Side-chain substitutions in a minibinder against leucine carboxyl methyltransferase

This site on leucine carboxyl methyltransferase poses two chemical problems: a strand offers backbone groups that need hydrogen-bonding partners, while nearby aliphatic and aromatic side chains need shelter from water. All structures and outcomes here are computed, and none is measured.

Target sequence: MKTKLNDISETMLIPLYSRSCETRKIDGMIQDPKAIEMVSNIDHDFSKLENSKTTQLGVSCRTLILDEQTKKFIKENPDGVCISVGCGLDTRFECVNNGKITWYDLDLPEVIDIRKQFFDNNDQQKMISESIFDESWIYKLIIKEKMFYLYLKEF

Starting binder sequence: MKVKLEVLDLKTGELKPAKLSDFPPKTRRLVEQIVKVYEENPEKKGEVNLVLPKEGQEIRIIKN

Folding the sequences together gives this model.
Amino acid sequence: MKTKLNDISETMLIPLYSRSCETRKIDGMIQDPKAIEMVSNIDHDFSKLENSKTTQLGVSCRTLILDEQTKKFIKENPDGVCISVGCGLDTRFECVNNGKITWYDLDLPEVIDIRKQFFDNNDQQKMISESIFDESWIYKLIIKEKMFYLYLKEF
Amino acid sequence: MKVKLEVLDLKTGELKPAKLSDFPPKTRRLVEQIVKVYEENPEKKGEVNLVLPKEGQEIRIIKN
């Protein structure tokens, strides 16, 4: 049974679809089988999101650049903390994980409720269901840890 | 001041000092909240690196 996304904006689905398309290519720059799984299990007409090859290439290149920058942070801070703010259905943790990094995916409750259908919390990766401006999560994380990498997808 | 702000241009690698007034409203609000946590906890040292993909920038919030 496919997941229905009546209240999710296309902004959330466009990057997901782009990653799935790039992953299906023989010579694709991105390998993200989770993106393929999610696209196949979401009740949405993704044909409306099909873009020109130039647009898809641009989205894929930006995604690759951001993944490489995250990997650089993780290499320099192997026990560091990464926070994906406005995470949506982002799969970046799976693409960049080094086995030690602590990762938080933060979004509004309605987004996290959907995300939970595809992802689970584990020792390294946890979901935060809050507004990004809720001081409680900022205080808890900053006081607890020394080095942070915050990725602001929705800004 | 004890909290330093810097901006890294991800395309050029240029790193410059920054001020809160340099940032758009939503970004400024988040940076202000992080600065406030460091100011309220003077013994805490650390660094928050804030990546803005659309602007191609990284804001560094440093407490030494």

The binder initially pairs its third strand with the target's strand and rests its first helix against the neighboring nonpolar surface. Each round alters the parent, meaning the best design so far, and every substitution is in the binder.

Round 1 puts tyrosine in place of Lys44 and tryptophan in place of both Glu47 and Pro53. Lys44 hydrogen-bonds to the target backbone at Ile142, Ile143 and Glu145, Glu47 pairs with target Lys146 and Phe148, and Pro53 touches target Leu66 and Leu152. Together the substitutions lower predicted affinity. No reliable pose emerges, perhaps because three aromatics crowd the interface.

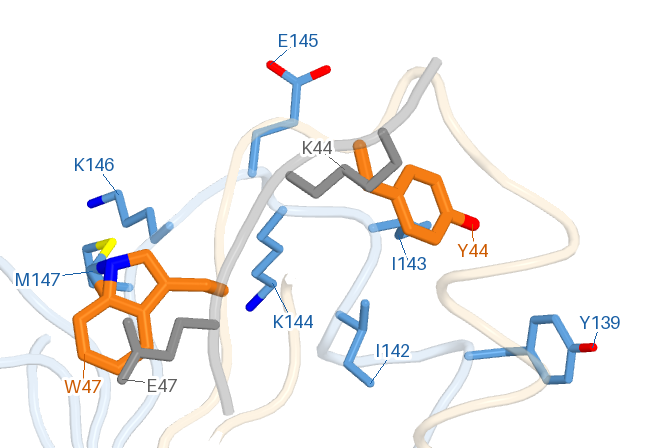
Tyr44 and Trp47 near target Ile143 and Met147, with old side chains gray, new ones orange and target residues blue. Only one of the repeated predictions is pictured each time, with dashes for its possible hydrogen bonds; some don't hold up in repeat predictions, and the text doesn't count them.

Round 2 puts serine in place of Glu47, glycine in place of Val48 and glutamine in place of Asn49. The old residues pair with the target strand, with Val48 contacting target Ile142, Phe148 and Leu150. Predicted binding surpasses the parent's, and all three substitutions are carried forward. Backbone pairing persists, Gly48 only grazes Phe148, and binder Leu30 gains target Ile138 and Phe155. Less bulk may let the helix settle, though no substitution is isolated.

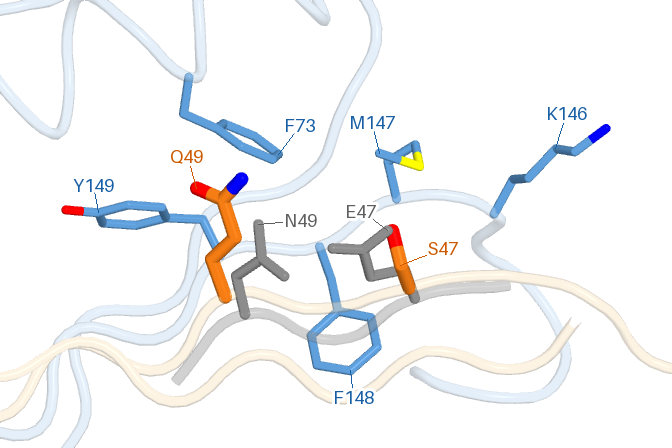
Gln49 and Ser47 near target Met147, Phe148 and Tyr149.

Round 3 puts serine in place of Lys26 and glutamate in place of Lys54. Lys26 lies against target Phe133 and Phe155 and hydrogen-bonds to the Glu154 backbone; Lys54 brushes target Lys153 and Phe155. The computed result is a loss. Ser26 keeps only Phe155 and Glu54 grazes target Arg62, suggesting that lysine's reach at 26 is useful.

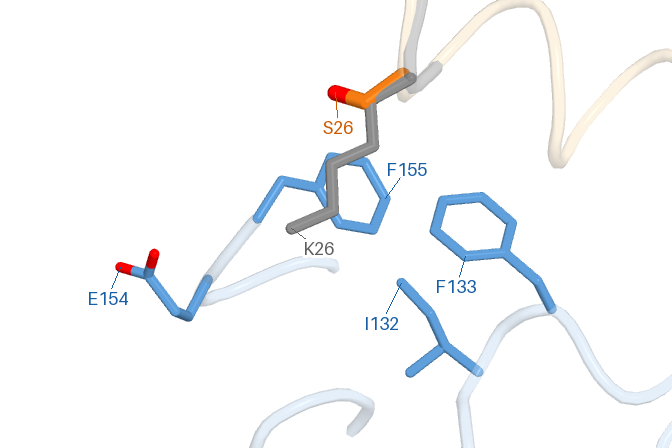
Ser26 near target Phe133, Glu154 and Phe155.

Round 4 puts phenylalanine in place of Leu10, which touches target Gln69, and glutamine in place of Leu50, which contacts target Leu150 and Leu152. The predicted outlook is strongly negative. The model finds no dependable arrangement; an amide is probably a poor partner for two leucines.

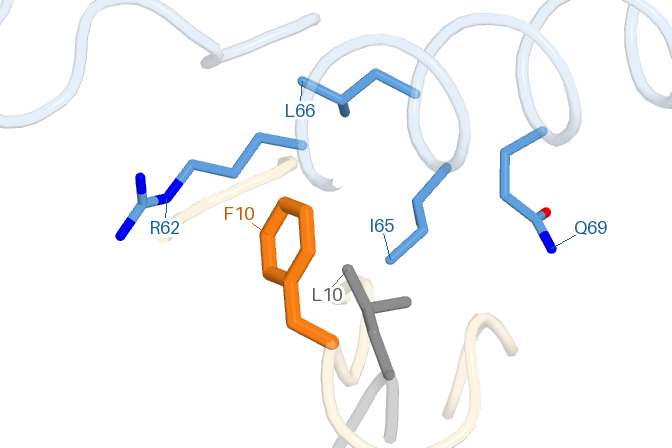
Phe10 near target Leu66 and Gln69.

Round 5 puts phenylalanine in place of both Leu10 and Leu52, and leucine in place of Pro53. Leu10 meets target Gln69, Leu52 meets target Leu152 and Phe155, and Pro53 nestles among target Leu66, Tyr151, Leu152 and Lys153. These substitutions sharply lower modelled affinity. The pose is uncertain, and added bulk or lost proline rigidity could be responsible.

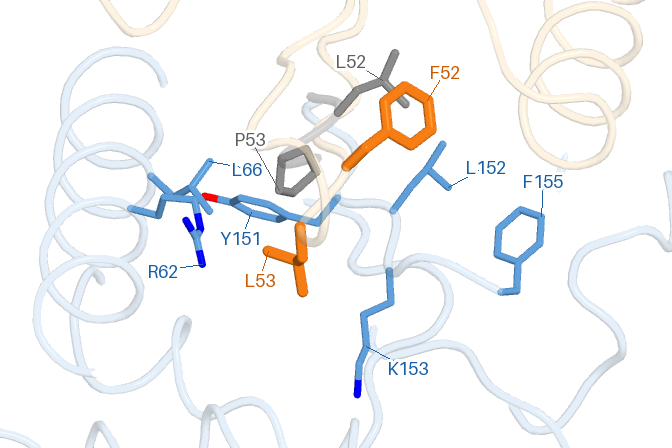
Leu53 and Phe52 near target Leu66, Leu152 and Phe155.

Round 6 puts serine in place of Lys26, again contacting target Phe133, Glu154 and Phe155, and alanine in place of Gly46, which skims target Lys146. Predicted binding trails the parent's by far. No convincing pose remains. Since Ser26 allows one in round 3, the backbone at 46 may need glycine's flexibility.

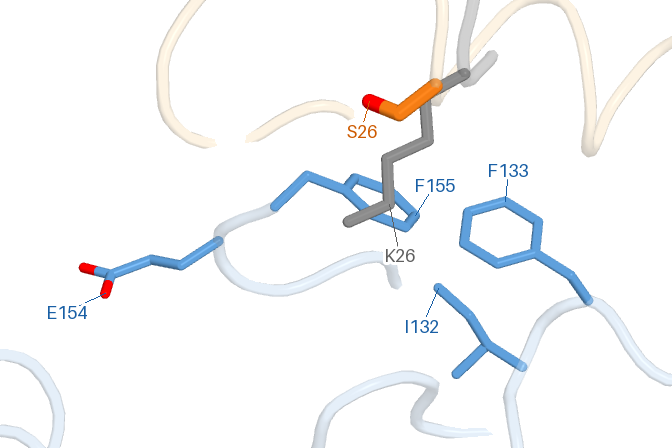
Ser26 beside target Ile132, Phe133 and Phe155.

Round 7 puts aspartate in place of Lys44, which touches target Ile143 and bonds to the Glu145 backbone, and phenylalanine in place of Pro53, beside target Leu66 and Tyr151. The prediction is a large loss. The binder cannot be placed reliably; aspartate cannot donate hydrogen bonds to backbone carbonyls as lysine can, and phenylalanine may overfill proline's niche.

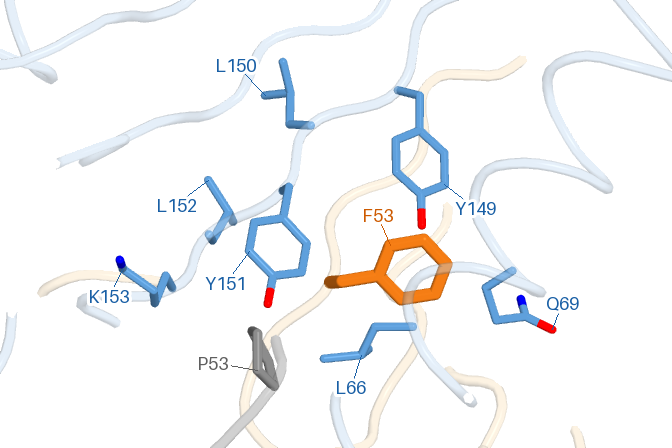
Phe53, overlaid on the parent's pose, near target Leu66 and Tyr151.

Round 8 puts histidine in place of Leu30, which contacts target Ile138, Leu152 and Phe155, and leucine in place of Lys44, beside target Ile143 and Glu145. The computed outlook is very unfavorable. With no trustworthy pose, a plausible reading is mismatched polarity: a polar ring on a greasy patch, and hydrocarbon where a donor belongs.

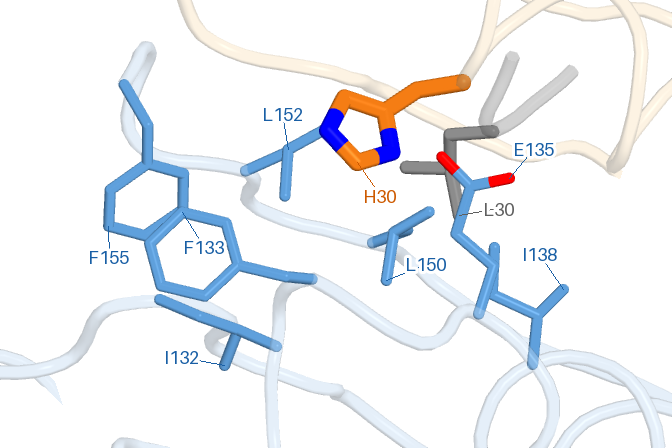
His30 near target Ile138, Leu152 and Phe155.

Round 9 puts serine in place of Lys2 and lysine in place of Pro24, both loop residues without persistent target contacts. The pair raises predicted affinity and is retained. Neither new residue engages the target, although binder Lys44 gains target Ile142 and binder Gln49 gains target Phe73. Any benefit appears indirect.

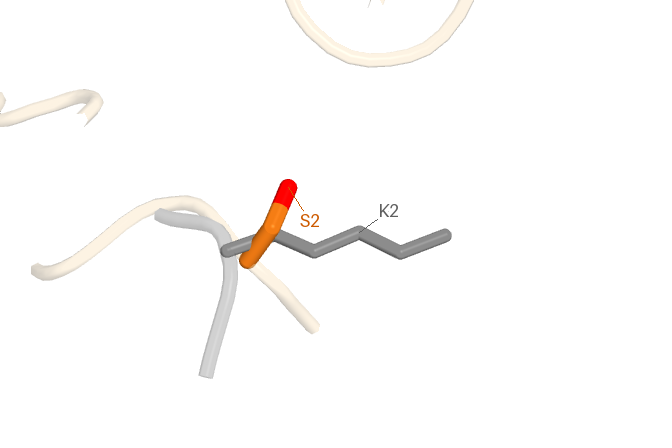
Ser2, with no target residue close enough to draw.

Round 10 puts valine in place of Leu10, next to target Gln69, and glutamate in place of Leu50, against target Leu150 and Leu152. Modelled binding falls far behind the parent's. The pose is unresolved, plausibly because burying a carboxylate against leucines is costly.

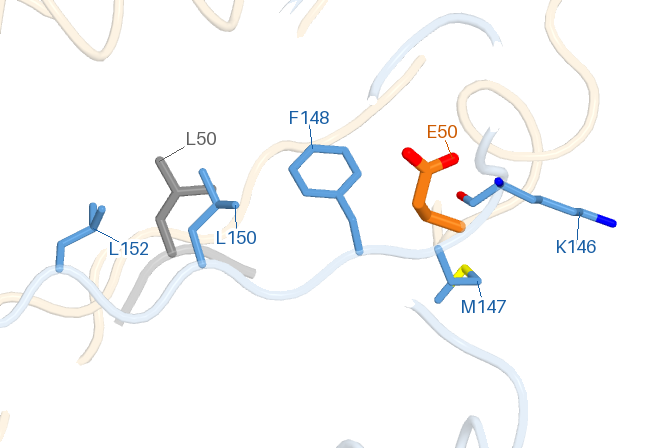
Glu50, overlaid on the parent's pose, near target Leu150 and Leu152.

Round 11 puts aspartate in place of Glu39, which has no lasting target contact, and methionine in place of Asn41, which touches target Ile143. The computed result is a gain, and both substitutions join the parent. Asp39 stays free, Met41 meets Ile143, and binder Tyr38 gains target Phe148. Methionine probably suits isoleucine better than an amide does, though its effect is not isolated.

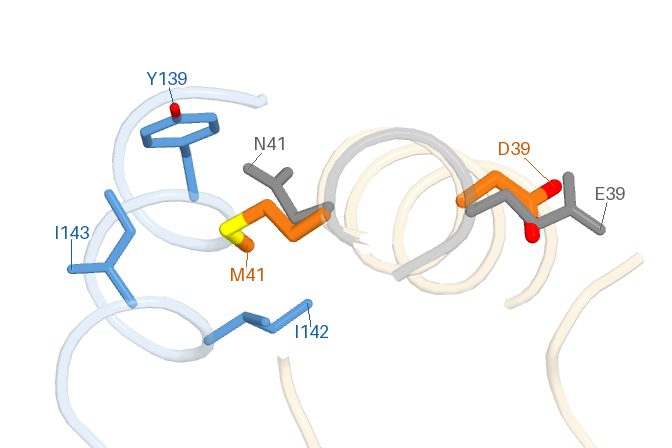
Met41 and Asp39 near target Tyr139 and Ile143.

Round 12 puts leucine in place of Lys26, tryptophan in place of Leu30 and aspartate in place of Gly46. Lys26 contacts target Phe133 and Phe155, Leu30 contacts target Trp137, Leu152 and Phe155, and Gly46 skims target Lys146. The predicted outlook is decidedly poor. Leu26 keeps both phenylalanines and Trp30 reaches target Val85 and Leu150, but the pose shifts and binder Arg29 and Gln33 lose Phe133. The indole may pry the helix from its seat.

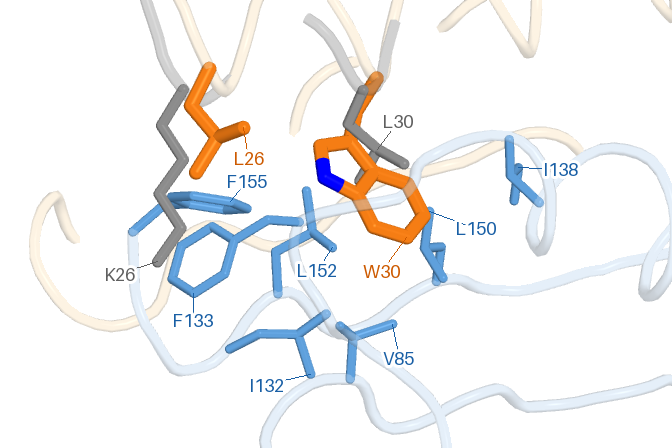
Trp30 and Leu26 near target Val85, Phe133 and Phe155.

Round 13 puts lysine in place of Leu50, against target Leu150 and Leu152, and arginine in place of Glu55, which brushes target Phe155. The substitutions greatly reduce predicted affinity. No credible pose appears, suggesting that positive charge suits the leucine patch no better than negative.

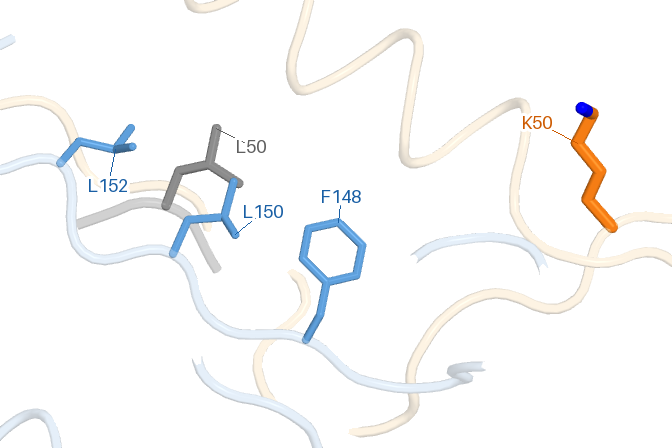
Lys50, overlaid on the parent's pose, near target Leu150 and Leu152.

Round 14 puts phenylalanine in place of Lys44, bonded to the target backbone at Ile142, Ile143 and Glu145, and proline in place of Lys54, now salt-bridged to target Glu154. Computed binding is far below the parent's. The placement is uncertain, but neither new side chain can supply those polar interactions.

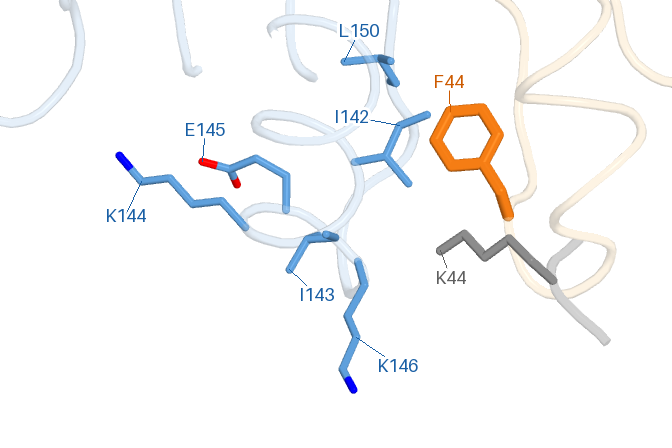
Phe44 near target Ile142, Ile143 and Glu145.

Round 15 puts valine in place of Gly48, proline in place of Leu50 and glutamine in place of Glu55. Gly48 and Glu55 only graze target Phe148 and Phe155, respectively, while Leu50 contacts target Leu150 and Leu152. The prediction is a heavy loss. No firm pose results. The starting design accommodates Val48, so suspicion falls on proline, which disrupts strands.

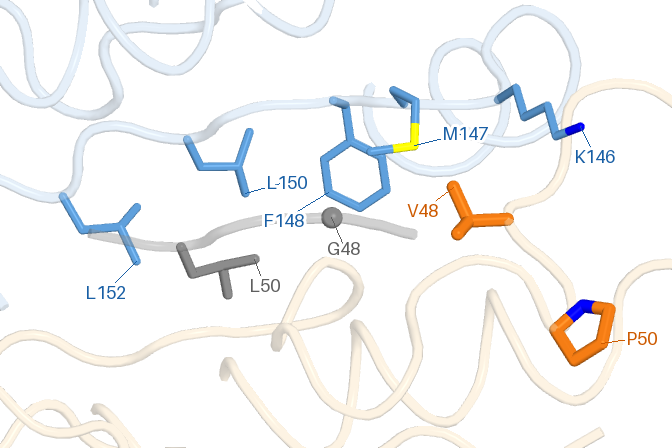
Pro50 and Val48, overlaid on the parent's pose, near target Phe148 and Leu150.

Round 16 puts phenylalanine in place of Ile34, histidine in place of Glu40 and isoleucine in place of Lys54. These respectively touch target Ile142, brush target Tyr139 and form a salt bridge with target Glu154. The modelled outlook is strongly negative. The pose is indeterminate; crowding at 34 and the missing salt bridge are possible causes.

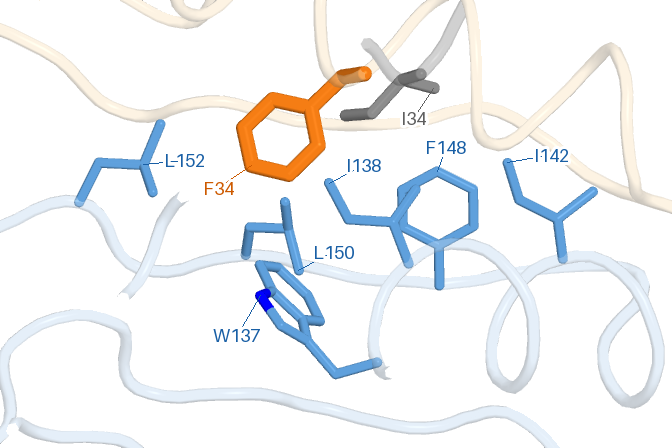
Phe34, overlaid on the parent's pose, near target Ile138 and Ile142.

Round 17 puts glycine in place of Lys44, the backbone partner of target Ile142, Ile143 and Glu145, and phenylalanine in place of Gly48, which grazes target Phe148. The pair lowers predicted affinity. Phe48 contacts target Trp137, Ile142, Phe148 and Leu150, but Gly44 disengages and binder Met41 loses Ile143. The added packing apparently fails to compensate.

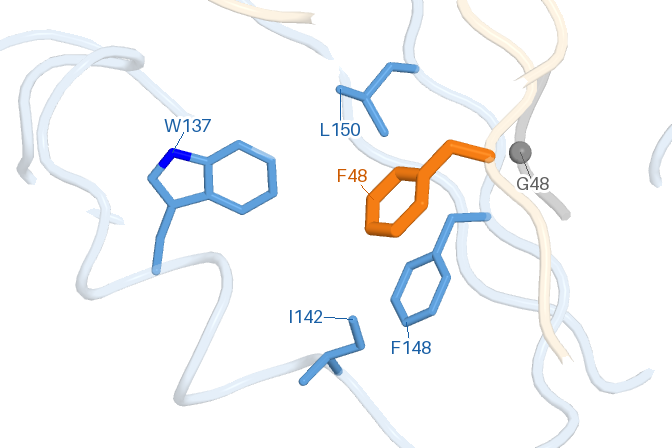
Phe48 among target Trp137, Ile142, Phe148 and Leu150.

The best design is that of round 11, carrying Ser2, Lys24, Asp39, Met41, Ser47, Gly48 and Gln49. Its interface is modelled confidently, and its predicted binding far exceeds the starting design's.

Final binder sequence: MSVKLEVLDLKTGELKPAKLSDFKPKTRRLVEQIVKVYDEMPEKKGSGQLVLPKEGQEIRIIKN

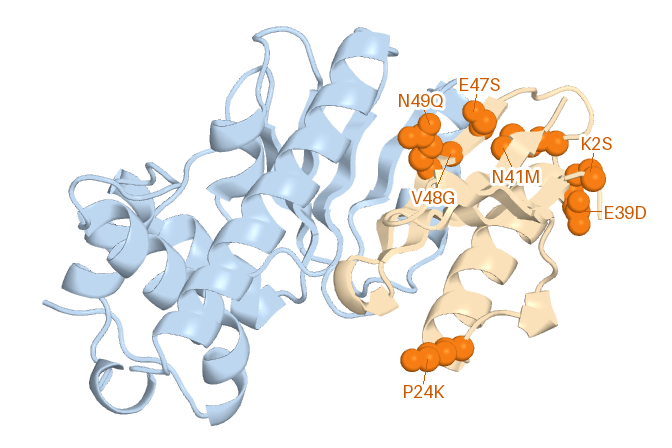
The final complex, with target pale blue, binder pale orange and side chains differing from the start as orange spheres.

Because substitutions always come in groups, single-position preferences remain inferences. The predictions favor an intact strand, with binder Ser47, Gln49 and Val51 pairing along target Lys146 to Leu152, and glycine at 46 and 48. They favor moderately sized nonpolar side chains at binder Leu30, Ile34, Met41, Leu50 and Leu52, covering target Ile142, Ile143, Leu150, Leu152 and Phe155, with compact Pro53 against Leu66. At the margins, they favor binder Lys44 bonding to target backbone, Lys26 lying along target Phe133 and Phe155, and Lys54 pairing with target Glu154. They disfavor polar, charged or proline residues at 50, replacement of Lys44, and aromatic bulk at 30, 34 or 53.